Designing a minibinder for a PTS EIIA type-2 domain

The target is a PTS EIIA type-2 domain-containing protein from an unclassified Spirochaetota bacterium, possibly just one domain of it.

Target sequence: MKLAELLKPEYVKVGLEGKTKEDILQELADFLSISHPGIDKKDVFKAILEREKKGSTGVGNGLAIPHGRSPRIDGMHLIVVYDPEGKDFDAYDKKPSHLFFTAIASDDYSPHEQLEVLRIIAEIYEKTDLEKAIEKVKTPSAFYELLVAKEEEIS

The binder is a helical minibinder of 90 residues.

Starting sequence: MKREEVYEIAERAIEKIAETGKVREELDEALREVKEAFKGEPKEKIKEAASSLKMNINVLRLAIPKEELYERLSGETMEEAFDEFKEELD

In silico complex, binder last:
Amino acid sequence: MKLAELLKPEYVKVGLEGKTKEDILQELADFLSISHPGIDKKDVFKAILEREKKGSTGVGNGLAIPHGRSPRIDGMHLIVVYDPEGKDFDAYDKKPSHLFFTAIASDDYSPHEQLEVLRIIAEIYEKTDLEKAIEKVKTPSAFYELLVAKEEEIS
Amino acid sequence: MKREEVYEIAERAIEKIAETGKVREELDEALREVKEAFKGEPKEKIKEAASSLKMNINVLRLAIPKEELYERLSGETMEEAFDEFKEELD
Repeated sequence: MKLAELLKPEYVKVGLEGKTKEDILQELADFLSISHPGIDKKDVFKAILEREKKGSTGVGNGLAIPHGRSPRIDGMHLIVVYDPEGKDFDAYDKKPSHLFFTAIASDDYSPHEQLEVLRIIAEIYEKTDLEKAIEKVKTPSAFYELLVAKEEEIS
Repeated sequence: MKREEVYEIAERAIEKIAETGKVREELDEALREVKEAFKGEPKEKIKEAASSLKMNINVLRLAIPKEELYERLSGETMEEAFDEFKEELD
């Protein structure tokens, strides 16, 4: 599997307005619903909030991976949001989070495929200059192309 | 190059935790591997590598199929291992 198979230019965004963790999660759920017609934002928000309450998905080094599972969702759906200013997302290293990979999946989505998505995200973040290169991104189209290019570097 | 090594150490640690269930022991081993990989570097660079290891483990732990191991990685065991490692470098 490639991360690019889960992405389209419409699934990426630059900027977040939310200030609190809950506001940020709501904004991510809203964007996921807008970008994926047929997915109810209430289902997304409930799922990612419930998961976040079990432990922060602000994994550090500017990266957050809010995610959740819902019985009302089929398959797996992904958005990526970059906030240049950074957000207080209760990251494990106590630093701002800038890059949010947010996923929603069905309750029975393959654990193996979920693992593959996480391995790809970690690998891109550690093995490429994505963290630095994304600072120059100004538009969703450029953001999408950057993500695809960085995954190709590690393929 | 050394960033790539940290990722590989994290991946091995997660695999061993999933196989053995020995969370604290495998975290301590991964930290020893980081210290060895960065042998001779300033302590601040070793601390940065440990922070990167923690981030990679925090990402990869979502792949552990046994939820009870996942919860231990999300709790005090992780923070204790990394805090103690950084304190010992000071």

The site spans the target's helical stretch from Leu115 to Lys127, the region from Arg51 to His67, and Tyr92 in a loop. All structures and binding changes here are computed, not measured in a laboratory. Each mutant is made from and compared with the current lead, initially the starting design.

1. Problem: What is the expected effect of M55D and L62A on binding? Solution: They are expected to diminish it. In the binder's helix 3, Met55 lies against the target's Val59, Gly60, Asn61 and Tyr125, and Leu62 against His67 and Leu118. The mutant cannot be placed reliably, perhaps because both replacements remove nonpolar bulk.

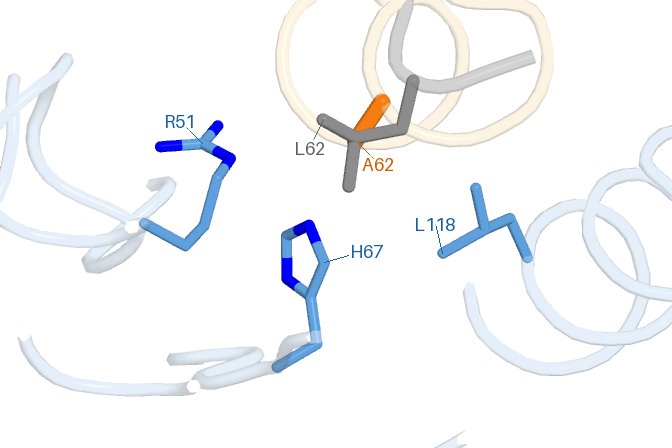
L62A, laid onto the earlier pose, near target Arg51, His67 and Leu118; close-ups show old side chains in gray, new ones in orange and target residues in blue. Throughout, dashed lines are the polar contacts of just the one model drawn; a bond that most other predictions lack is treated as absent in the text.

2. Problem: Do V59Y and A63M damage the interface? Solution: Yes, predicted binding suffers. The binder's Val59 nestles among the target's Val59, Ile65, Leu118 and Ala122, while Ala63 meets Leu115. The mutant's position is uncertain; larger side chains may crowd this hydrophobic patch.

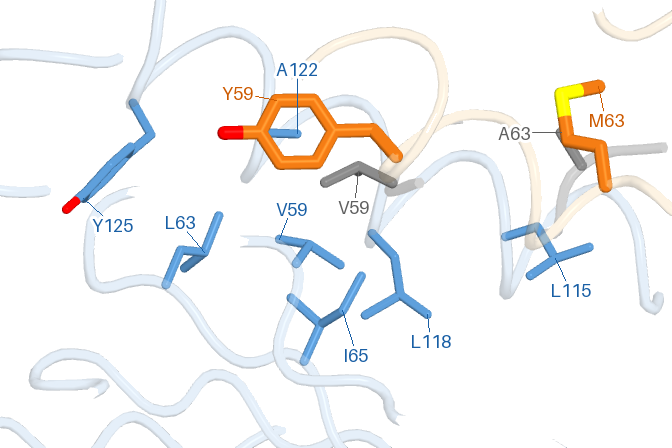
V59Y and A63M with target Val59, Ile65, Leu115, Leu118 and Ala122.

3. Problem: If we make M55Y and R61M, do we lose affinity? Solution: Yes, predicted affinity falls. Methionine cannot reproduce the hydrogen bond from the binder's Arg61 to target Tyr92, and tyrosine changes the shape presented to target Tyr125. With no dependable model of the complex, neither replacement can be singled out.

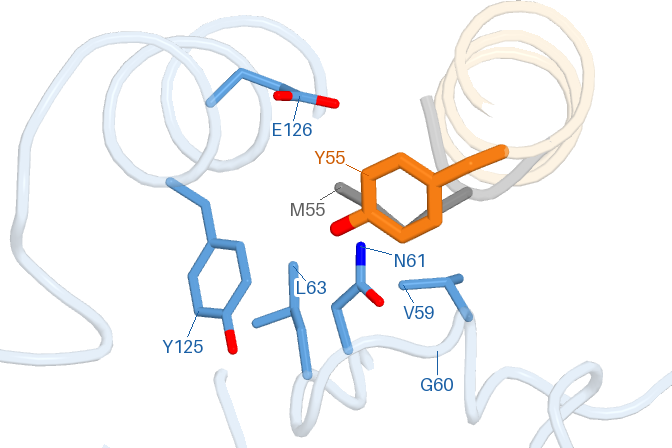
M55Y with target Val59, Asn61, Leu63 and Tyr125.

4. Problem: Is binding lower or higher after M55W and Y70H? Solution: Higher, by prediction. Trp55 keeps the target's Val59, Asn61 and Tyr125, adds Leu63 and Glu126, and hydrogen-bonds to the Ala122 backbone. In helix 4, His70 gives up tyrosine's hydrogen bond to target Arg51 and only grazes Arg51 and Lys54. The binder's Val59 also loses target Ile65. The broad indole ring plausibly outweighs these losses, though it is not tested alone. Both replacements enter the current lead.

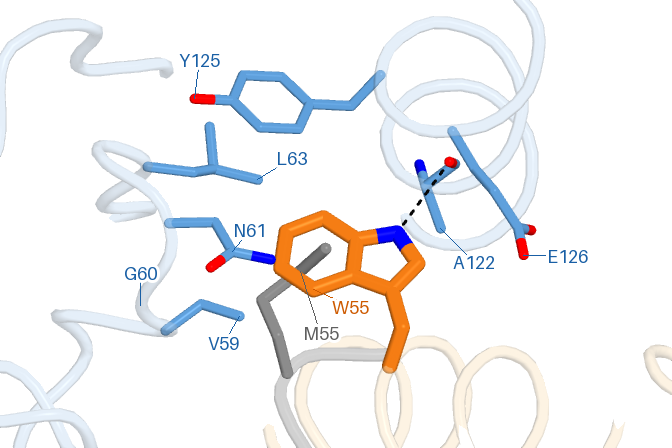
M55W with target Val59, Asn61, Leu63, Ala122, Tyr125 and Glu126.

5. Problem: How should M1D and V59F affect binding? Solution: They are expected to weaken it. Binder position 1 makes no lasting contact either way. Phe59 keeps target Ala122 but trades Leu118 for Leu63 and Ile65, suggesting that a ring fits less well than compact valine.

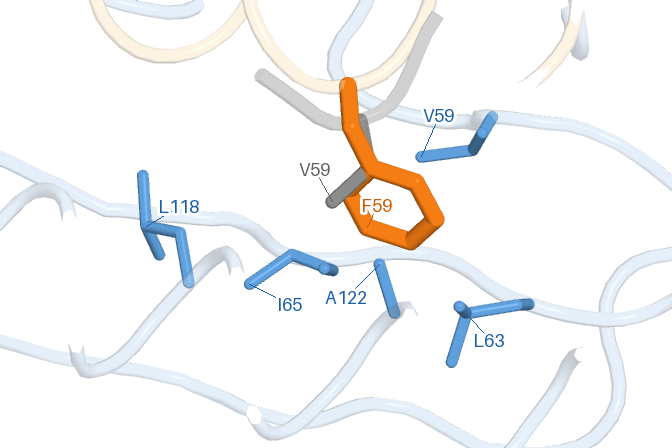
V59F with target Leu63, Ile65, Leu118 and Ala122.

6. Problem: Do E11K and S52M harm the interface? Solution: Yes, modelled binding declines. In helix 1, Glu11 only brushes target Leu115, and Lys11 finds no steady partner. Ser52 hydrogen-bonds to target Glu126, which Met52 merely skims, so the missing hydroxyl is a likely cause.

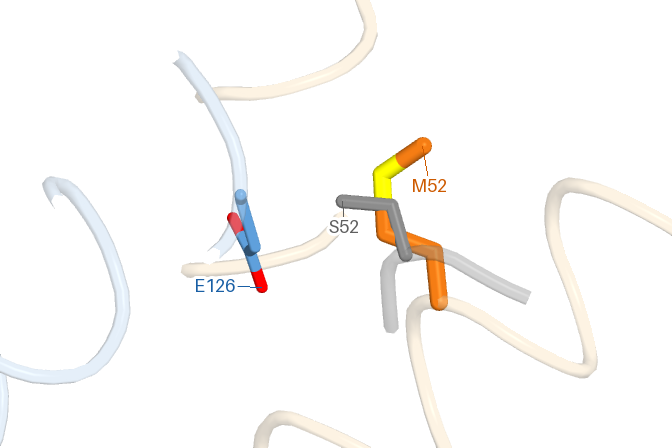
S52M with target Glu126.

7. Problem: Do V59Q and R61Y cost affinity? Solution: Yes, predicted affinity falls sharply, and no trustworthy pose emerges. Glutamine puts a polar amide where the binder's Val59 meets target Leu118 and Ala122, while tyrosine displaces the arginine bonded to target Tyr92. Either could be responsible.

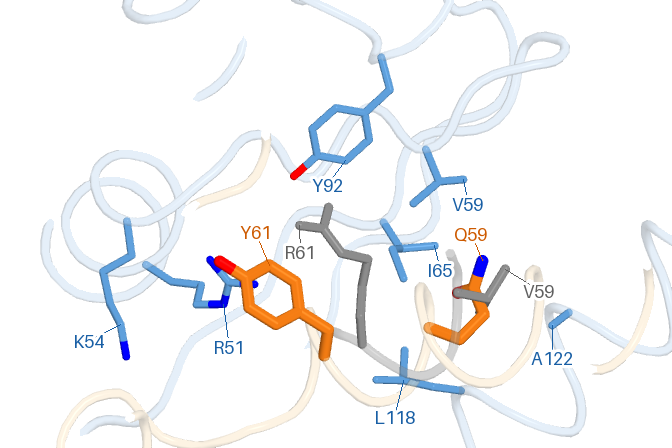
V59Q and R61Y with target Val59, Ile65, Tyr92, Leu118 and Ala122.

8. Problem: Is binding weaker or stronger after R3Y and A63R? Solution: Much weaker, as computed. The binder's Arg3 lies against the like-charged target Lys127, and Ala63 against Leu115. The mutant's placement is unresolved, but a long, charged arginine may suit that leucine poorly.

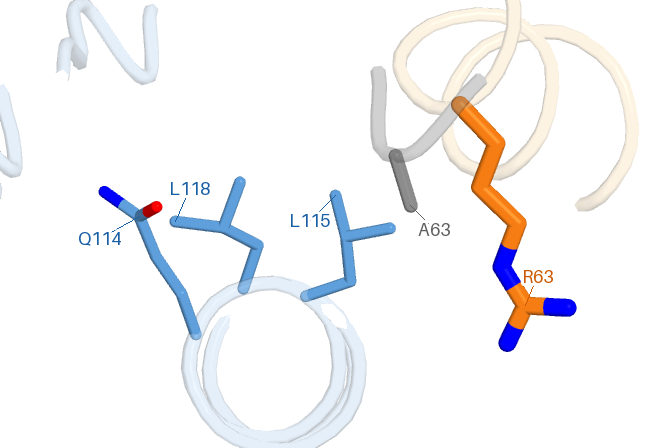
A63R with target Gln114, Leu115 and Leu118.

9. Problem: What effect is expected from L60K and E67Q? Solution: Greatly diminished binding. Leu60 covers target Leu115 and Leu118, whereas Lys60 holds neither. Gln67 still touches target Lys54, without glutamate's complementary charge. Trp55 also loses its bond to target Ala122, and the binder's Val59 leaves Leu118, suggesting that the hydrophobic center loosens.

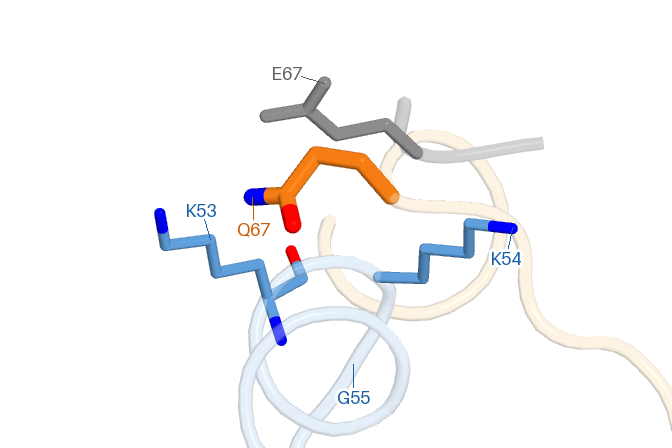
E67Q near target Lys53, Lys54 and Gly55, with the old binder laid onto the new pose.

10. Problem: Do R61H and L62K damage the interface? Solution: Yes, predicted binding suffers badly. Leu62 sits among the target's Thr57, Val59, Ile65, His67 and Leu118, where burying lysine's charge would probably be costly. Histidine may also be too short to reach target Tyr92. No reliable pose is available to check either idea.

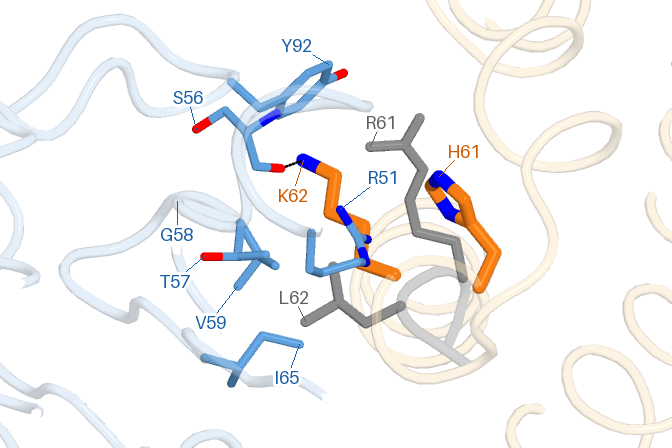
L62K and R61H with target Thr57, Val59, Ile65 and Tyr92.

11. Problem: If we make Y7F and N58I, do we lose affinity? Solution: No, predicted affinity rises greatly. Tyr7 has no stable contact in the current lead, but Phe7 rests against target Leu115 and Arg119. Ile58 settles against target Val59, which asparagine only grazed. The binder's Arg3 gains salt bridges to target Glu116 and Glu123, despite nearing Arg119, while Trp55 loses its bond to Ala122 and the binder's Val59 leaves that residue. Shedding polar groups may let the binder reseat. Both replacements join the current lead and share the credit.

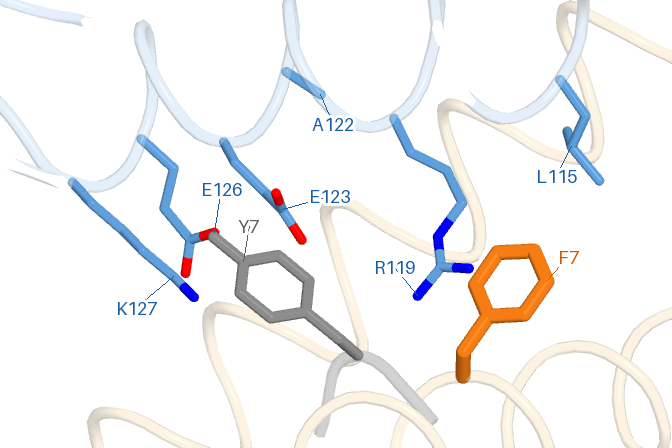
Y7F with target Leu115, Arg119 and Glu123.

12. Problem: Is binding lower or higher after R3K and F7W? Solution: Neither; the prediction is essentially the same. Lys3 keeps the salt bridge to target Glu123 but not Glu116, and Trp7 retains Leu115 and Arg119. The binder's Ser51 loses its hydrogen bond to target Glu126. Preserving the charge and ring seems sufficient, but the current lead stays unchanged.

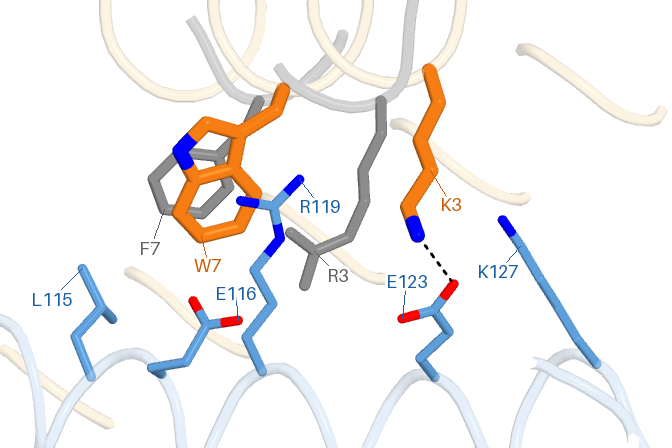
R3K and F7W with target Leu115, Glu116, Arg119 and Glu123.

13. Problem: What should W55R and H70F do to binding? Solution: They are expected to reduce it greatly. Arg55 forms a salt bridge with target Glu126 but abandons Asn61, Leu63, Ala122 and Tyr125. Phe70, like histidine, touches target Gly55. The binder's Arg3 and Glu4 lose their bridges to Glu116 and Arg119, respectively. The new ion pair apparently cannot replace tryptophan's broad coverage.

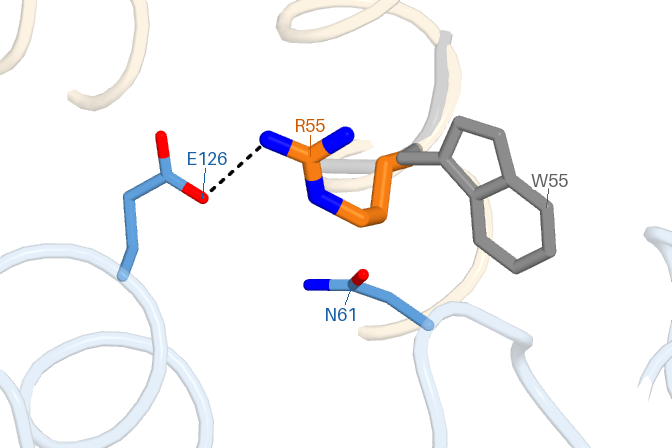
W55R near target Asn61 and Glu126, with the old binder laid onto the new pose.

14. Problem: Do K66Q and S74W impair the interface? Solution: Yes, computed binding weakens. These binder loop positions lose faint contacts with target Lys54 and Tyr92, respectively. His70 leaves target Gly55, while the binder's Glu76 gains a salt bridge to Lys94. These peripheral shifts do not clearly explain the decline.

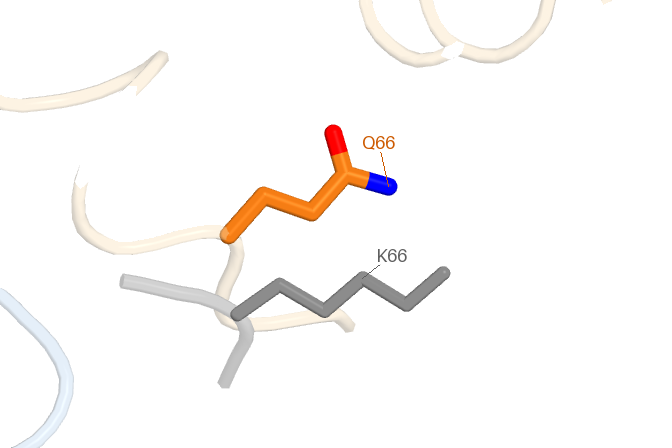
K66Q, with no target residue near enough to be drawn.

15. Problem: Do we give up affinity with E4R and E48R? Solution: Yes, predicted affinity drops steeply. Glu4 forms a salt bridge with target Arg119 and Glu48 brushes Glu126, but neither new arginine engages the target. The binder's Arg3 also loses Glu116, and Phe7 loses Leu115. Repulsion from Arg119 may dislodge helix 1.

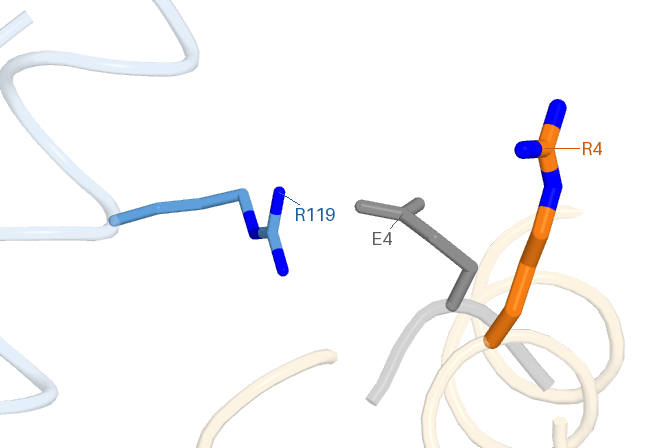
E4R with target Arg119.

16. Problem: Is binding weaker or stronger after L60Y and E67L? Solution: Far weaker in the model. Tyr60 keeps target Leu115, and Leu67 draws closer to target Lys54, adding a hydrogen bond between their backbones. The binder's Ser51 loses its bond to Glu126. The contacts do not account for so large a drop.

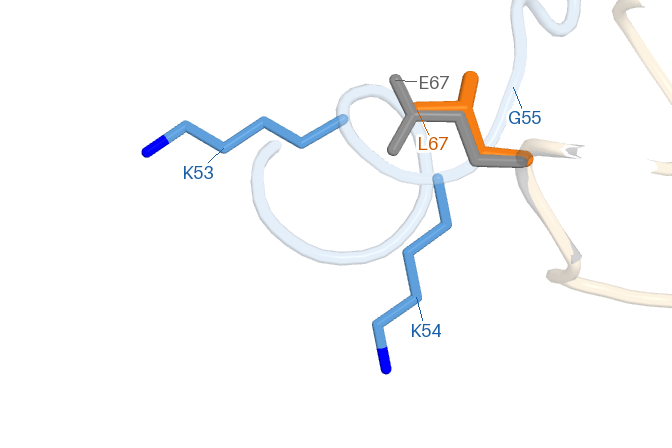
E67L with target Lys53, Lys54 and Gly55.

17. Problem: What is the expected effect of R3P and F7H? Solution: Binding is expected to diminish greatly. Position 3 loses target Glu116 and Glu123, and position 7 loses Leu115 and Arg119. The binder's Glu11 takes over the Arg119 salt bridge from Glu4, while Ser51 and Ser52 lose hydrogen bonds to Glu126. Uncharged, rigid proline and a smaller, polar ring probably leave helix 1 poorly anchored.

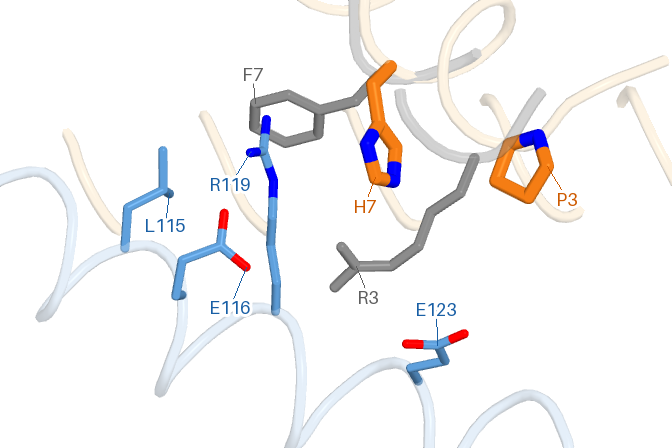
R3P and F7H with target Leu115, Glu116, Arg119 and Glu123.

18. Problem: Do R3N and W55L damage the interface? Solution: Yes, predicted binding suffers severely. Asn3 makes none of arginine's salt bridges, and Leu55 retains only target Glu126 from tryptophan's footprint. The binder's Glu4 loses Arg119, and hydrogen bonds from Ser51 and the Ser52 backbone to Glu126 disappear. Lost charge and lost ring surface may both contribute.

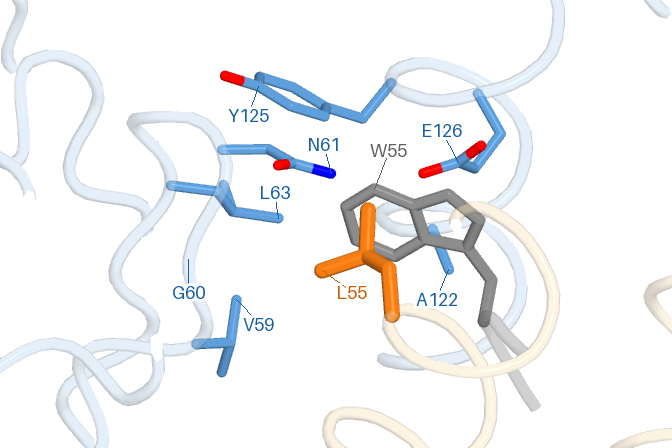
W55L with target Asn61, Leu63, Ala122, Tyr125 and Glu126.

The best design overall is mutant 11, carrying Y7F, M55W, N58I and Y70H. It is predicted to bind far better than the starting design, with a confidently modelled interface.

Final sequence: MKREEVFEIAERAIEKIAETGKVREELDEALREVKEAFKGEPKEKIKEAASSLKWNIIVLRLAIPKEELHERLSGETMEEAFDEFKEELD

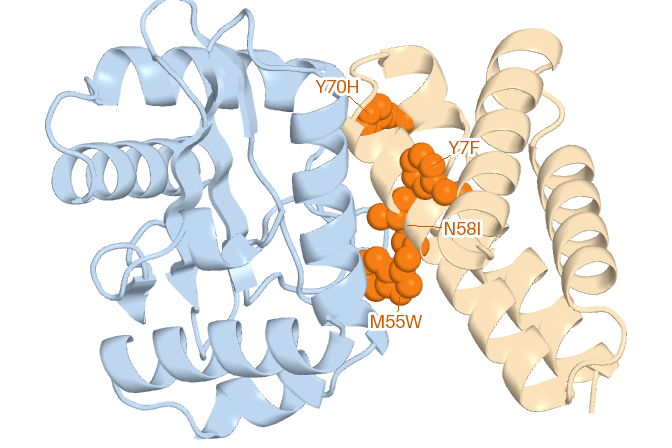
The final complex, with the target in pale blue, the binder in pale orange and side chains that differ from the start as orange spheres.

What does this target want from a binder? Because the replacements come in pairs, individual preferences are inferred. In helix 3, the predictions favor tryptophan at 55, spread over the target's Asn61, Leu63, Ala122, Tyr125 and Glu126. They also favor aliphatic side chains: Ile58 against target Val59, compact Val59 against Leu118 and Arg119, Leu60 against Leu115, and Leu62 among Thr57, Val59, Ile65 and His67. Around these, they favor keeping Ser51 and Ser52 bonded to target Glu126, Arg61 beside Tyr92, and a small Ala63.

In helix 1, the predictions favor arginine or lysine at 3 facing the target's Glu123, glutamate at 4 facing Arg119, and phenylalanine or tryptophan at 7 against Leu115 and Arg119. They disfavor charges at 55, 60, 62 or 63, rings or an amide at 59, removing the charge at 3, and reversing it at 4.